# Designing a minibinder against an IPExxxVDY family protein

The target is an IPExxxVDY family protein from Catalimonadaceae, and the sequence used here may represent a single domain of it.

Target sequence: MTISRELQVSIPCDFDLLGIVTPAREYKLAWSLNQSLGLKLAKSQDLVINFVNDRCIIISNFVFATSHCTFRLLKNKALSGSASDFLLPELKNLDYFLLIKNESDTFELDSYVSRLPTIDAVQSFTTINVNNLDNKENLLF

The starting design is a helical minibinder of 69 residues: MTKKEKEIIKVAKEVVKEYKKGNSEKAKEIQKKFLEENNGEGYDSLDEESELYKNLDLFYMLLNEFQAQ

The two are predicted to dock like this:
């Protein structure tokens, strides 16, 4: 049983990433997450992600920041571009990502993960190993 | 602005006001009543061009906007 060695490689990333499957629109999902997780996700300026051929995609972005943590709710499907434009194309079956950038010594991801199943708007979710992503550079904003 | 839009604004403001006061149970009751009266259970499956969809979308957008203020 060697699973723990592979997890060691994934831990050095500077954020946690959760994928969410939901039919909910972004404002309903953000509100549901806020009330259940004690967050204040608010619609922020869309993220522009630039590619080498002057192509860009525009991603919907809700943000809640404290002095030690930043939470982002990110829509996977781009607001503009072709039907195949996604923030993470390898994960196009996931509708949203919750990205958590934490610098707090007392942060416990499990306290948030354990509450996700109680949220009616969240059909399913998964914890994502960022080191396994082909397009993780799209998350370096 | 329509009569329905004015109602949605008023209810969304009241929900957020009660949450900010710490009256979470009262806020949940106000929200639940509005959703029951406005087909809230069907929101995710409604036709996006329907008036009911647009009203519920406005409600959630205003909840988020007022919470951020």
């Amino acid at each position: 049983m060697t699973i723990s060695r592979e997890l060691q490689v994934s831990i050095p990333c500077d954020f946690d990433l959760l994928g969410i499957v939901t039919p909910a629109r972004e404002y309903k999902l953000a509100w549901s997450l806020n009330q259940s997780l004690g967050l204040k996700l608010a619609k922020s300026q869309d993220l522009v992600i630039n590619f080498v051929n002057d192509r860009c995609i525009i991603i919907s972005n809700f943000v809640f920041a404290t002095s030690h943590c930043t939470f982002r709710l990110l829509k996977n499907k781009a607001l503009s571009g072709s039907a195949s434009d996604f923030l993470l194309p390898e994960l196009k079956n996931l509708d949203y990502f919750l990205l958590i950038k934490n610098e707090s010594d007392t942060f416990e991801l499990d306290s948030y993960v354990s509450r996700l199943p109680t949220i009616d708007a969240v059909q399913s979710f998964t914890t994502i190993n960022v080191n396994n992503l082909d397009n993780k550079e799209n998350l370096l904003f | 602005m329509t009569k329905k839009e004015k109602e949605i604004i008023k209810v969304a403001k009241e929900v957020v006001k009660e949450y900010k006061k710490g009256n979470s149970e009262k806020a949940k009751e106000i929200q639940k009543k509005f959703l029951e009266e406005n087909n809230g259970e069907g929101y995710d499956s409604l036709d996006e061009e329907s008036e009911l969809y647009k009203n519920l979308d406005l409600f959630y957008m205003l909840l988020n906007e007022f919470q951020a203020q």

The site centres on a helical stretch of the target containing Y27, K28, A30, W31, N34 and Q35. Loop residues P23, A24 and R25 lie at one end and L39, K40, L41 and A42 at the other, with F62 nearby on a strand. All structures and binding effects described here are computed predictions, and none has been measured.

In the starting model, the binder's helix 3 lies along the site, presenting Y53, Y60, M61, L63, N64 and Q67. Its V16 and Y19 on helix 1 and Q31 on helix 2 also reach the target's W31, while its loop residues Y43 and D44 meet the target's K28. Each round makes one or more mutations in the binder and compares the result with the best design so far.

## Helix 3 and the contacts on either side

Round 1 makes Y19F/A68F, and the variant is predicted to bind worse. On helix 1, F19 packs against the target's W31 and Q35 just as the tyrosine does. Near the end of helix 3, where A68 only grazes the target's A42, the phenylalanine spreads over K40, L41 and A42. The binder's D44 gains a hydrogen bond to the target's R25 backbone, but its Q67 loses one to the target's N34. The added packing does not pay off, though either mutation could be responsible.

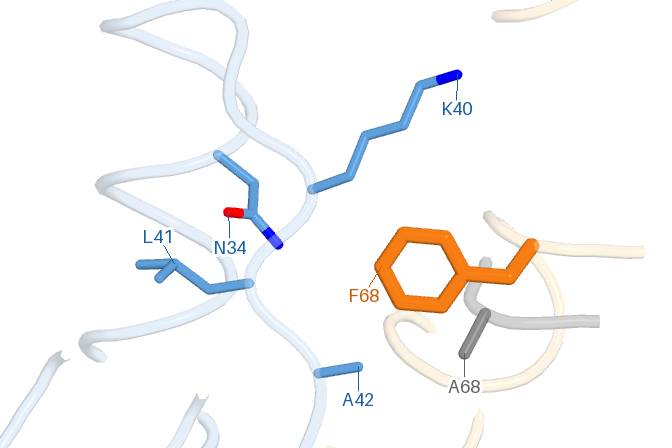
A68F beside the target's N34, K40, L41 and A42, with the old side chain in gray, the new one in orange and target residues in blue. Dashes in these pictures mark polar contacts in a single prediction; the text follows the consensus of the predictions, so the two can differ.

Round 2 tries N64Q on helix 3, with essentially no change in predicted binding. The asparagine hydrogen-bonds to the backbone of the target's Y27 and packs against Y27 and W31. Glutamine, one carbon longer, packs against Y27 and A42 and bonds to the target's K43 backbone instead. Elsewhere, the binder's Y43 and D44 gain hydrogen bonds to the target's R25, and its V16 slips off W31. The gains and losses seem to cancel, and N64 stays.

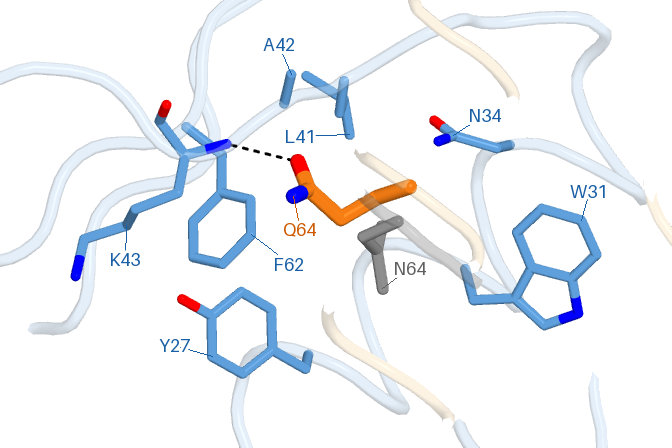
N64Q among the target's Y27, W31, A42, K43 and neighbouring residues.

With D44T/A68F in round 3, predicted binding is much weaker. The binder's D44 packs against the target's P23, A24 and K28 and forms a salt bridge with K28, whereas the neutral threonine holds no lasting contact. F68 again covers the target's K40 to A42. The binder also loses Y19's packing on the target's Q35 and the hydrogen bonds from its Q31 and Q67. Removing the charge pair is a plausible cost, but it cannot be separated from the effect of F68.

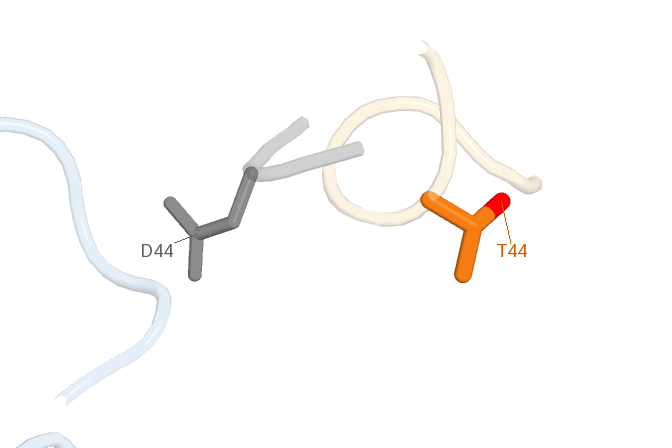
D44T, with the old binder laid onto the new pose and no target residue close enough to be drawn.

Round 4 introduces Q31E on helix 2 and is predicted to bind worse. The glutamate keeps the hydrogen bond to the target's W31, and the binder's V15 even gains packing on that ring, so the contacts do not explain the result. One possibility is that a charged carboxylate is harder to take out of water than a neutral amide.

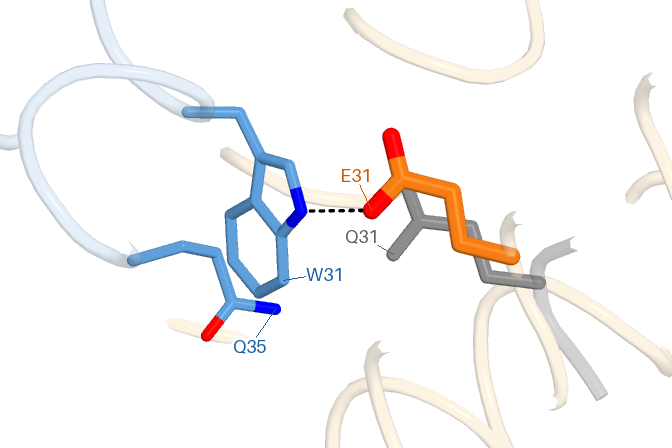
Q31E next to the target's W31 and Q35.

In round 5, L63F/A68I gives far weaker predicted binding. F63 packs on the target's W31 as the leucine does, I68 rests against A42, and the binder's N64 gains hydrogen bonds to the target's L41 and K43 backbone. However, the binder's V16 and Q31 lose touch with W31, and its Y19 leaves Q35. Extra bulk on helix 3, from either mutation or both, may push the other helices away.

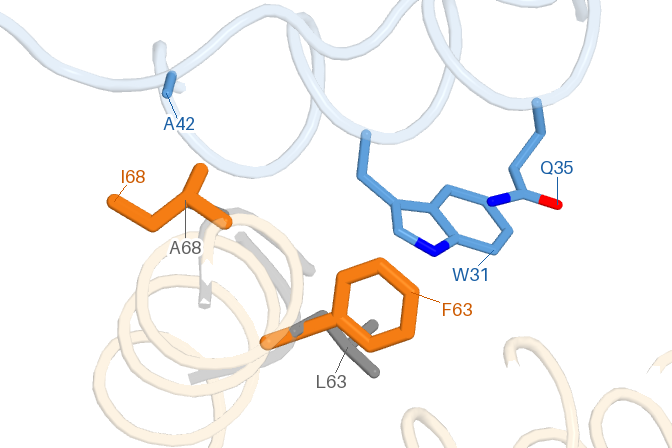
L63F and A68I with the target's W31, Q35 and A42.

## The helix 3 face and its neighbours

Round 6 combines Y60Q/N64R, and this variant is predicted to bind far worse. The binder's Y60 normally spans the target's Y27, K28 and W31, with N64 tucked against the same patch a helical turn later. The variant cannot be placed reliably on the target, so its contacts are unknown. Losing a broad ring could be to blame, as could fitting a long, charged arginine into the space of an asparagine.

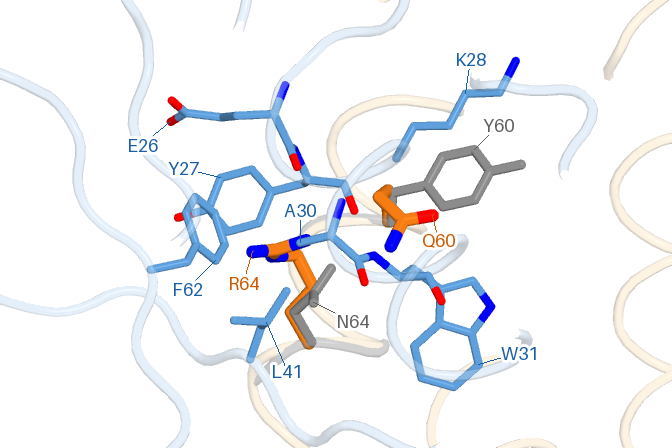
Y60Q and N64R laid onto the earlier design's pose, near the target's Y27, K28, A30 and W31.

Round 7 tests A68F alone, and predicted binding is much weaker. The ring once more lies across the target's K40, L41 and A42, while the binder's V16 loses W31 and its Q67 loses the hydrogen bond to N34. That bond is missing from every variant with F68, suggesting that the ring gains its contacts by disturbing its neighbours. A68F could therefore account for the losses in rounds 1 and 3, although the contacts do not show why it does less harm alongside Y19F.

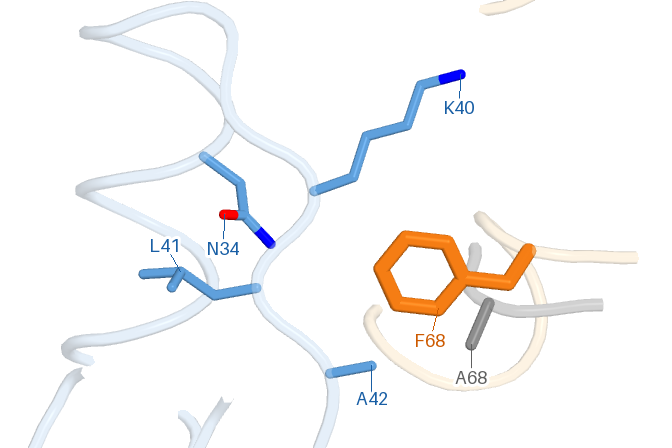
A68F on its own, beside the target's N34, K40, L41 and A42.

Y60E/L63F, in round 8, is predicted to bind much worse. Both original residues pack against the target's W31, and the variant has no dependable modelled pose. Glutamate puts a charge where a ring covered largely nonpolar surface, and phenylalanine adds bulk right beside it. Either change could disrupt the fit.

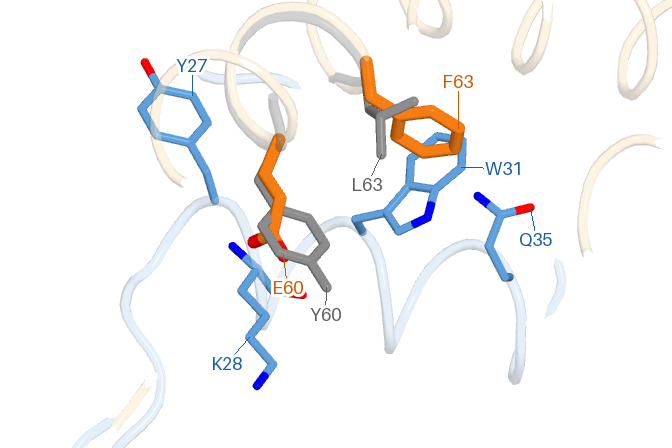
Y60E and L63F laid onto the earlier design's pose, with the target's Y27, K28, W31 and Q35.

Round 9 pairs Y43F/L63R, and predicted binding falls sharply. Before the change, the binder's Y43 packs on the target's K28 and its L63 on W31; afterwards, its position is too uncertain to assign contacts. Y43F removes only a hydroxyl, while L63R puts a charge into a hydrophobic contact. The arginine is the likelier cause on chemical grounds, but neither mutation is tested alone.

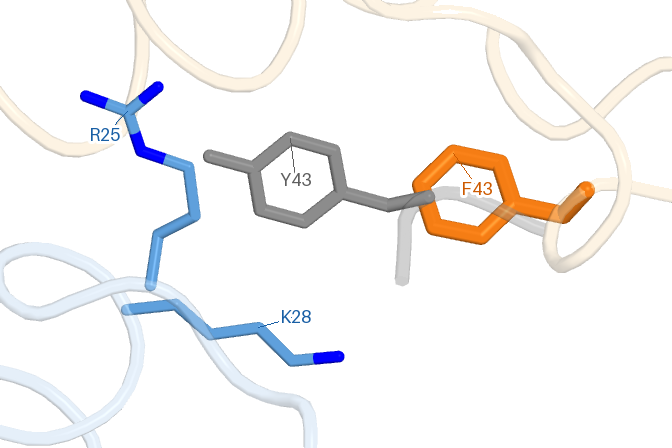
Y43F laid onto the earlier design's pose, beside the target's R25 and K28.

## The rim of the interface

Round 10 makes K3E/D57Q, which is predicted to bind better. Position 3 on helix 1 has no stable target contact as either lysine or glutamate. On helix 3, D57 has none either, but Q57 just reaches the target's Y27. The binder's Y43 backbone also gains a hydrogen bond to the target's R25, and its D44 bonds to the R25 backbone. A longer, neutral residue may suit the edge of Y27, and glutamate may stabilise the start of helix 1, but the credit cannot be divided. Both mutations are carried forward in the new best design so far.

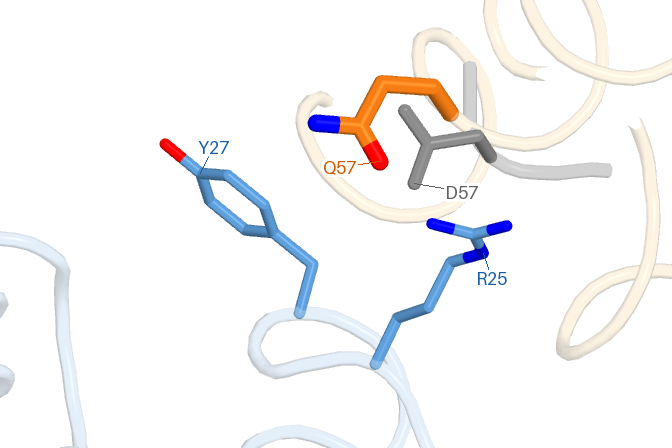
D57Q near the target's R25 and Y27.

Y53F in round 11 leaves predicted binding about the same. Both rings pack against the target's R25, and the binder's Q67 picks up a contact with the target's K40. In this design, the ring on helix 3 appears to do the job without its hydroxyl. Y53 is retained.

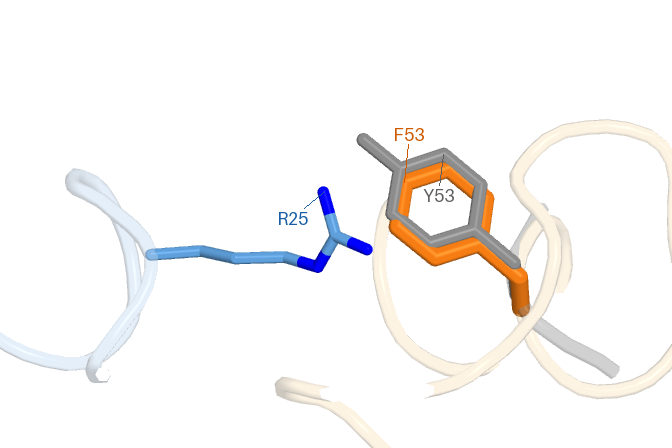
Y53F beside the target's R25.

Round 12 tries A68V, and the predicted effect is neutral. Valine brushes the target's K40 as well as the A42 that alanine grazes, and the binder's Q67 loses a hydrogen bond to the target's Q35. Position 68 seems to have room for a modest increase in size, with nothing gained from it, so alanine stays.

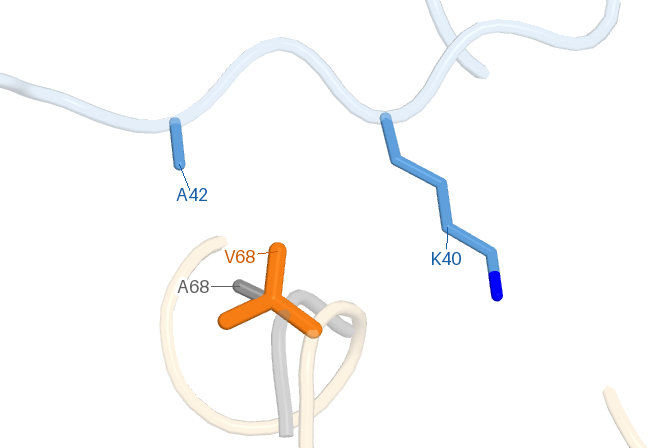
A68V near the target's K40 and A42.

## The binder's loop and the far end of helix 3

In round 13, V16L/D44G is predicted to bind far worse. L16 preserves the valine's packing on the target's W31. Glycine at 44 makes a backbone hydrogen bond to the target's R25, but gives up the aspartate's packing on P23, A24 and K28 and its salt bridge, and may loosen the loop. The visible losses point to D44G, though a cost from the larger leucine cannot be excluded.

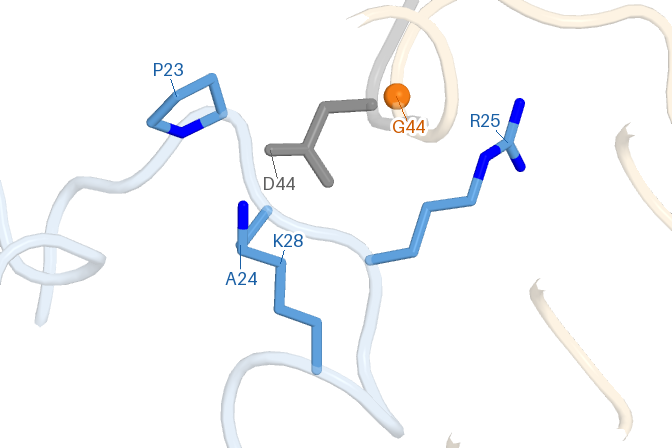
D44G with the target's P23, A24, R25 and K28.

Round 14 shortens a helix 3 side chain with Q67N, and predicted binding is stronger. The glutamine packs on the target's W31 and hydrogen-bonds to N34 and Q35. Asparagine keeps the packing and bonds to the target's L39 backbone instead. The binder's N64 shifts too, giving up packing on Y27 while gaining packing on A30 and W31 and a hydrogen bond to the W31 backbone. The shorter amide probably lets helix 3 seat more snugly. Q67N joins K3E/D57Q in the best design so far.

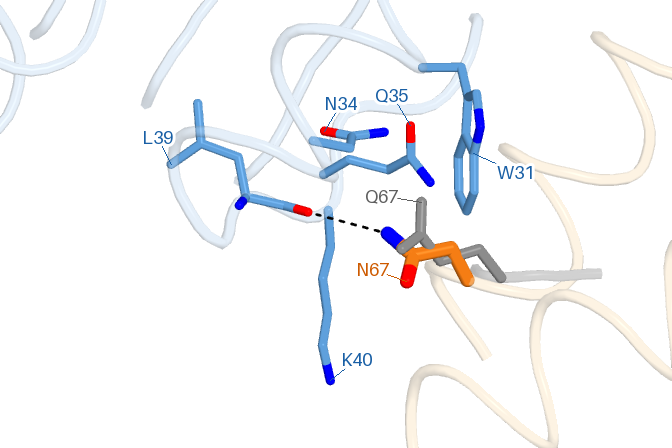
Q67N among the target's W31, N34, Q35, L39 and K40.

D44I/Q57M in round 15 weakens predicted binding greatly. Isoleucine still packs on the target's P23 and A24, but loses the salt bridge with K28 and the bond to the R25 backbone. The backbones of the binder's Y43 and L46 also let go of R25, and M57 fails to keep the glutamine's packing on the target's Y27. Either mutation may contribute, but nonpolar packing at 44 looks like a poor substitute for the loop's polar network.

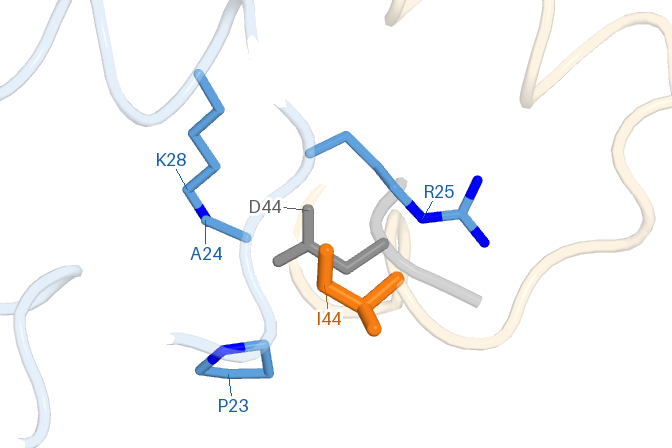
D44I with the target's P23, A24, R25 and K28.

Round 16 makes D44F/N64L, and the variant is predicted to bind much worse. F44 has only a backbone hydrogen bond to the target's R25, with no salt bridge or packing. L64 packs widely, on the target's Y27, A30, W31 and F62, but cannot make the asparagine's hydrogen bonds to N34 and to the backbone of Y27 and W31. Both mutations remove polar contacts, and the added hydrophobic packing does not make up for their combined cost.

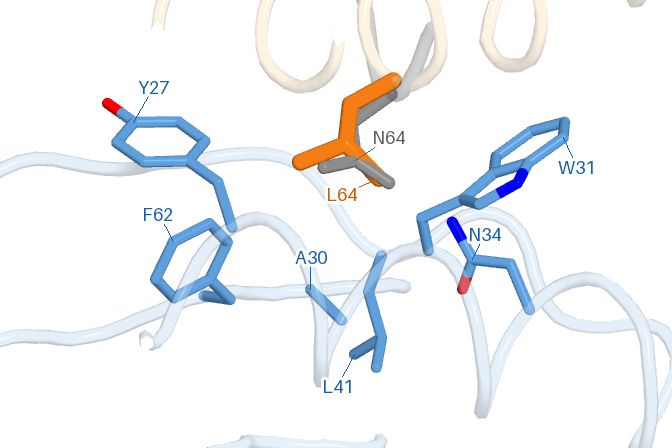
N64L among the target's Y27, A30, W31, N34 and F62.

## Side chains facing the target's Y27 and R25

Round 17 tests Y60F, which is predicted to bind about as well as the best design so far. Phenylalanine packs on the same target residues as tyrosine: Y27, K28 and W31. The hydroxyl thus seems dispensable, and the contrast with rounds 6 and 8 is consistent with the ring being the useful part. Y60 is kept.

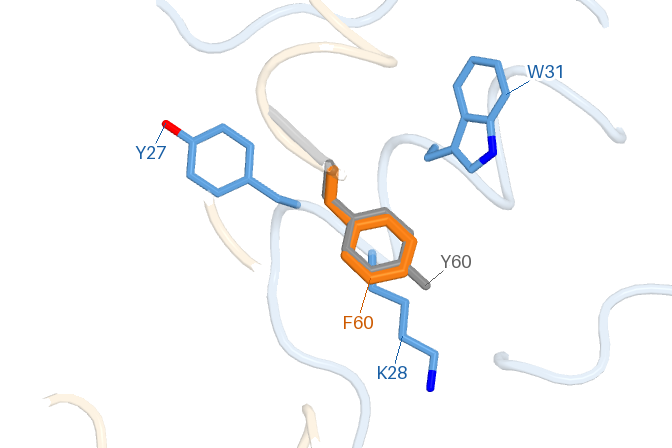
Y60F against the target's Y27, K28 and W31.

With E48Y in round 18, predicted binding barely moves. This loop glutamate forms a salt bridge with the target's R25, whereas tyrosine packs against the arginine, and the binder's D44 adds a backbone hydrogen bond to it. An arginine can pair with an acid or lie against a ring, and here the two seem comparable. E48 remains.

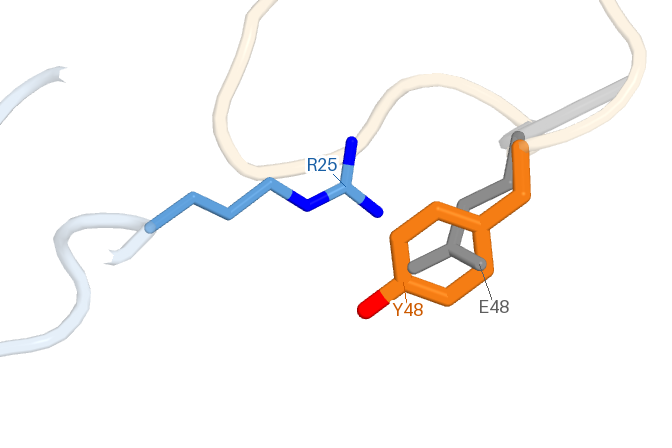
E48Y beside the target's R25.

## The resulting design and what the target favors

The best design overall carries K3E/D57Q/Q67N. It is predicted to bind far better than the starting design, and its interface is modelled with confidence.

Final sequence: MTEKEKEIIKVAKEVVKEYKKGNSEKAKEIQKKFLEENNGEGYDSLDEESELYKNLQLFYMLLNEFNAQ

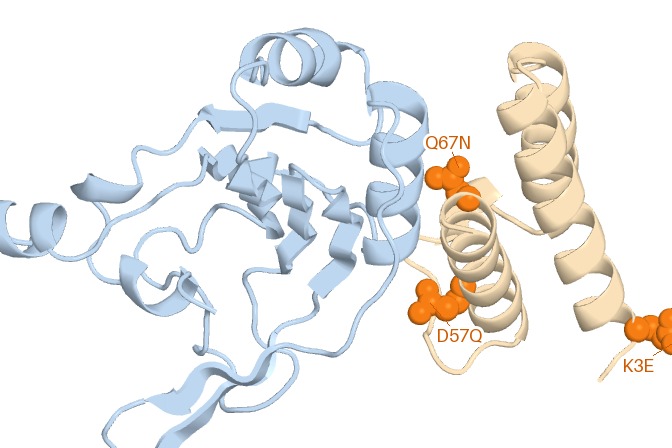
The final complex, with the target in pale blue, the binder in pale orange and the side chains that differ from the start as orange spheres.

The predictions favor a close fit around the target's W31 and Y27. On the binder, that means an aromatic ring at 60, either tyrosine or phenylalanine, supported by L63 and V16 on W31, M61 and Q57 on Y27, and Y19 on Q35. Neutral amides suit the polar groups here: glutamine at 31, asparagine in preference to glutamine at 67, and asparagine at 64, where glutamine was equivalent in the starting design. Glutamine at 57 is favored together with glutamate at 3, although their separate effects are unknown.

At the target's P23 to K28 stretch, the predictions favor aspartate at binder position 44, pairing with K28, while the backbone at 43 and 46 holds R25. Every variant lacking D44 has much weaker predicted binding, though each also carries a second mutation. The other partners of R25 are more forgiving, with tyrosine or phenylalanine at 53 and glutamate or tyrosine at 48.

The clearest things to avoid are phenylalanine at 68, where alanine or valine suffices, and glutamate at 31. Paired mutations also caution against losing the ring at 60, adding bulk or charge at 63, and placing arginine or leucine at 64. In these models, extra hydrophobic contact is no guarantee of improvement, and the favored designs keep both the packing around the target's W31 and the polar contacts beside it.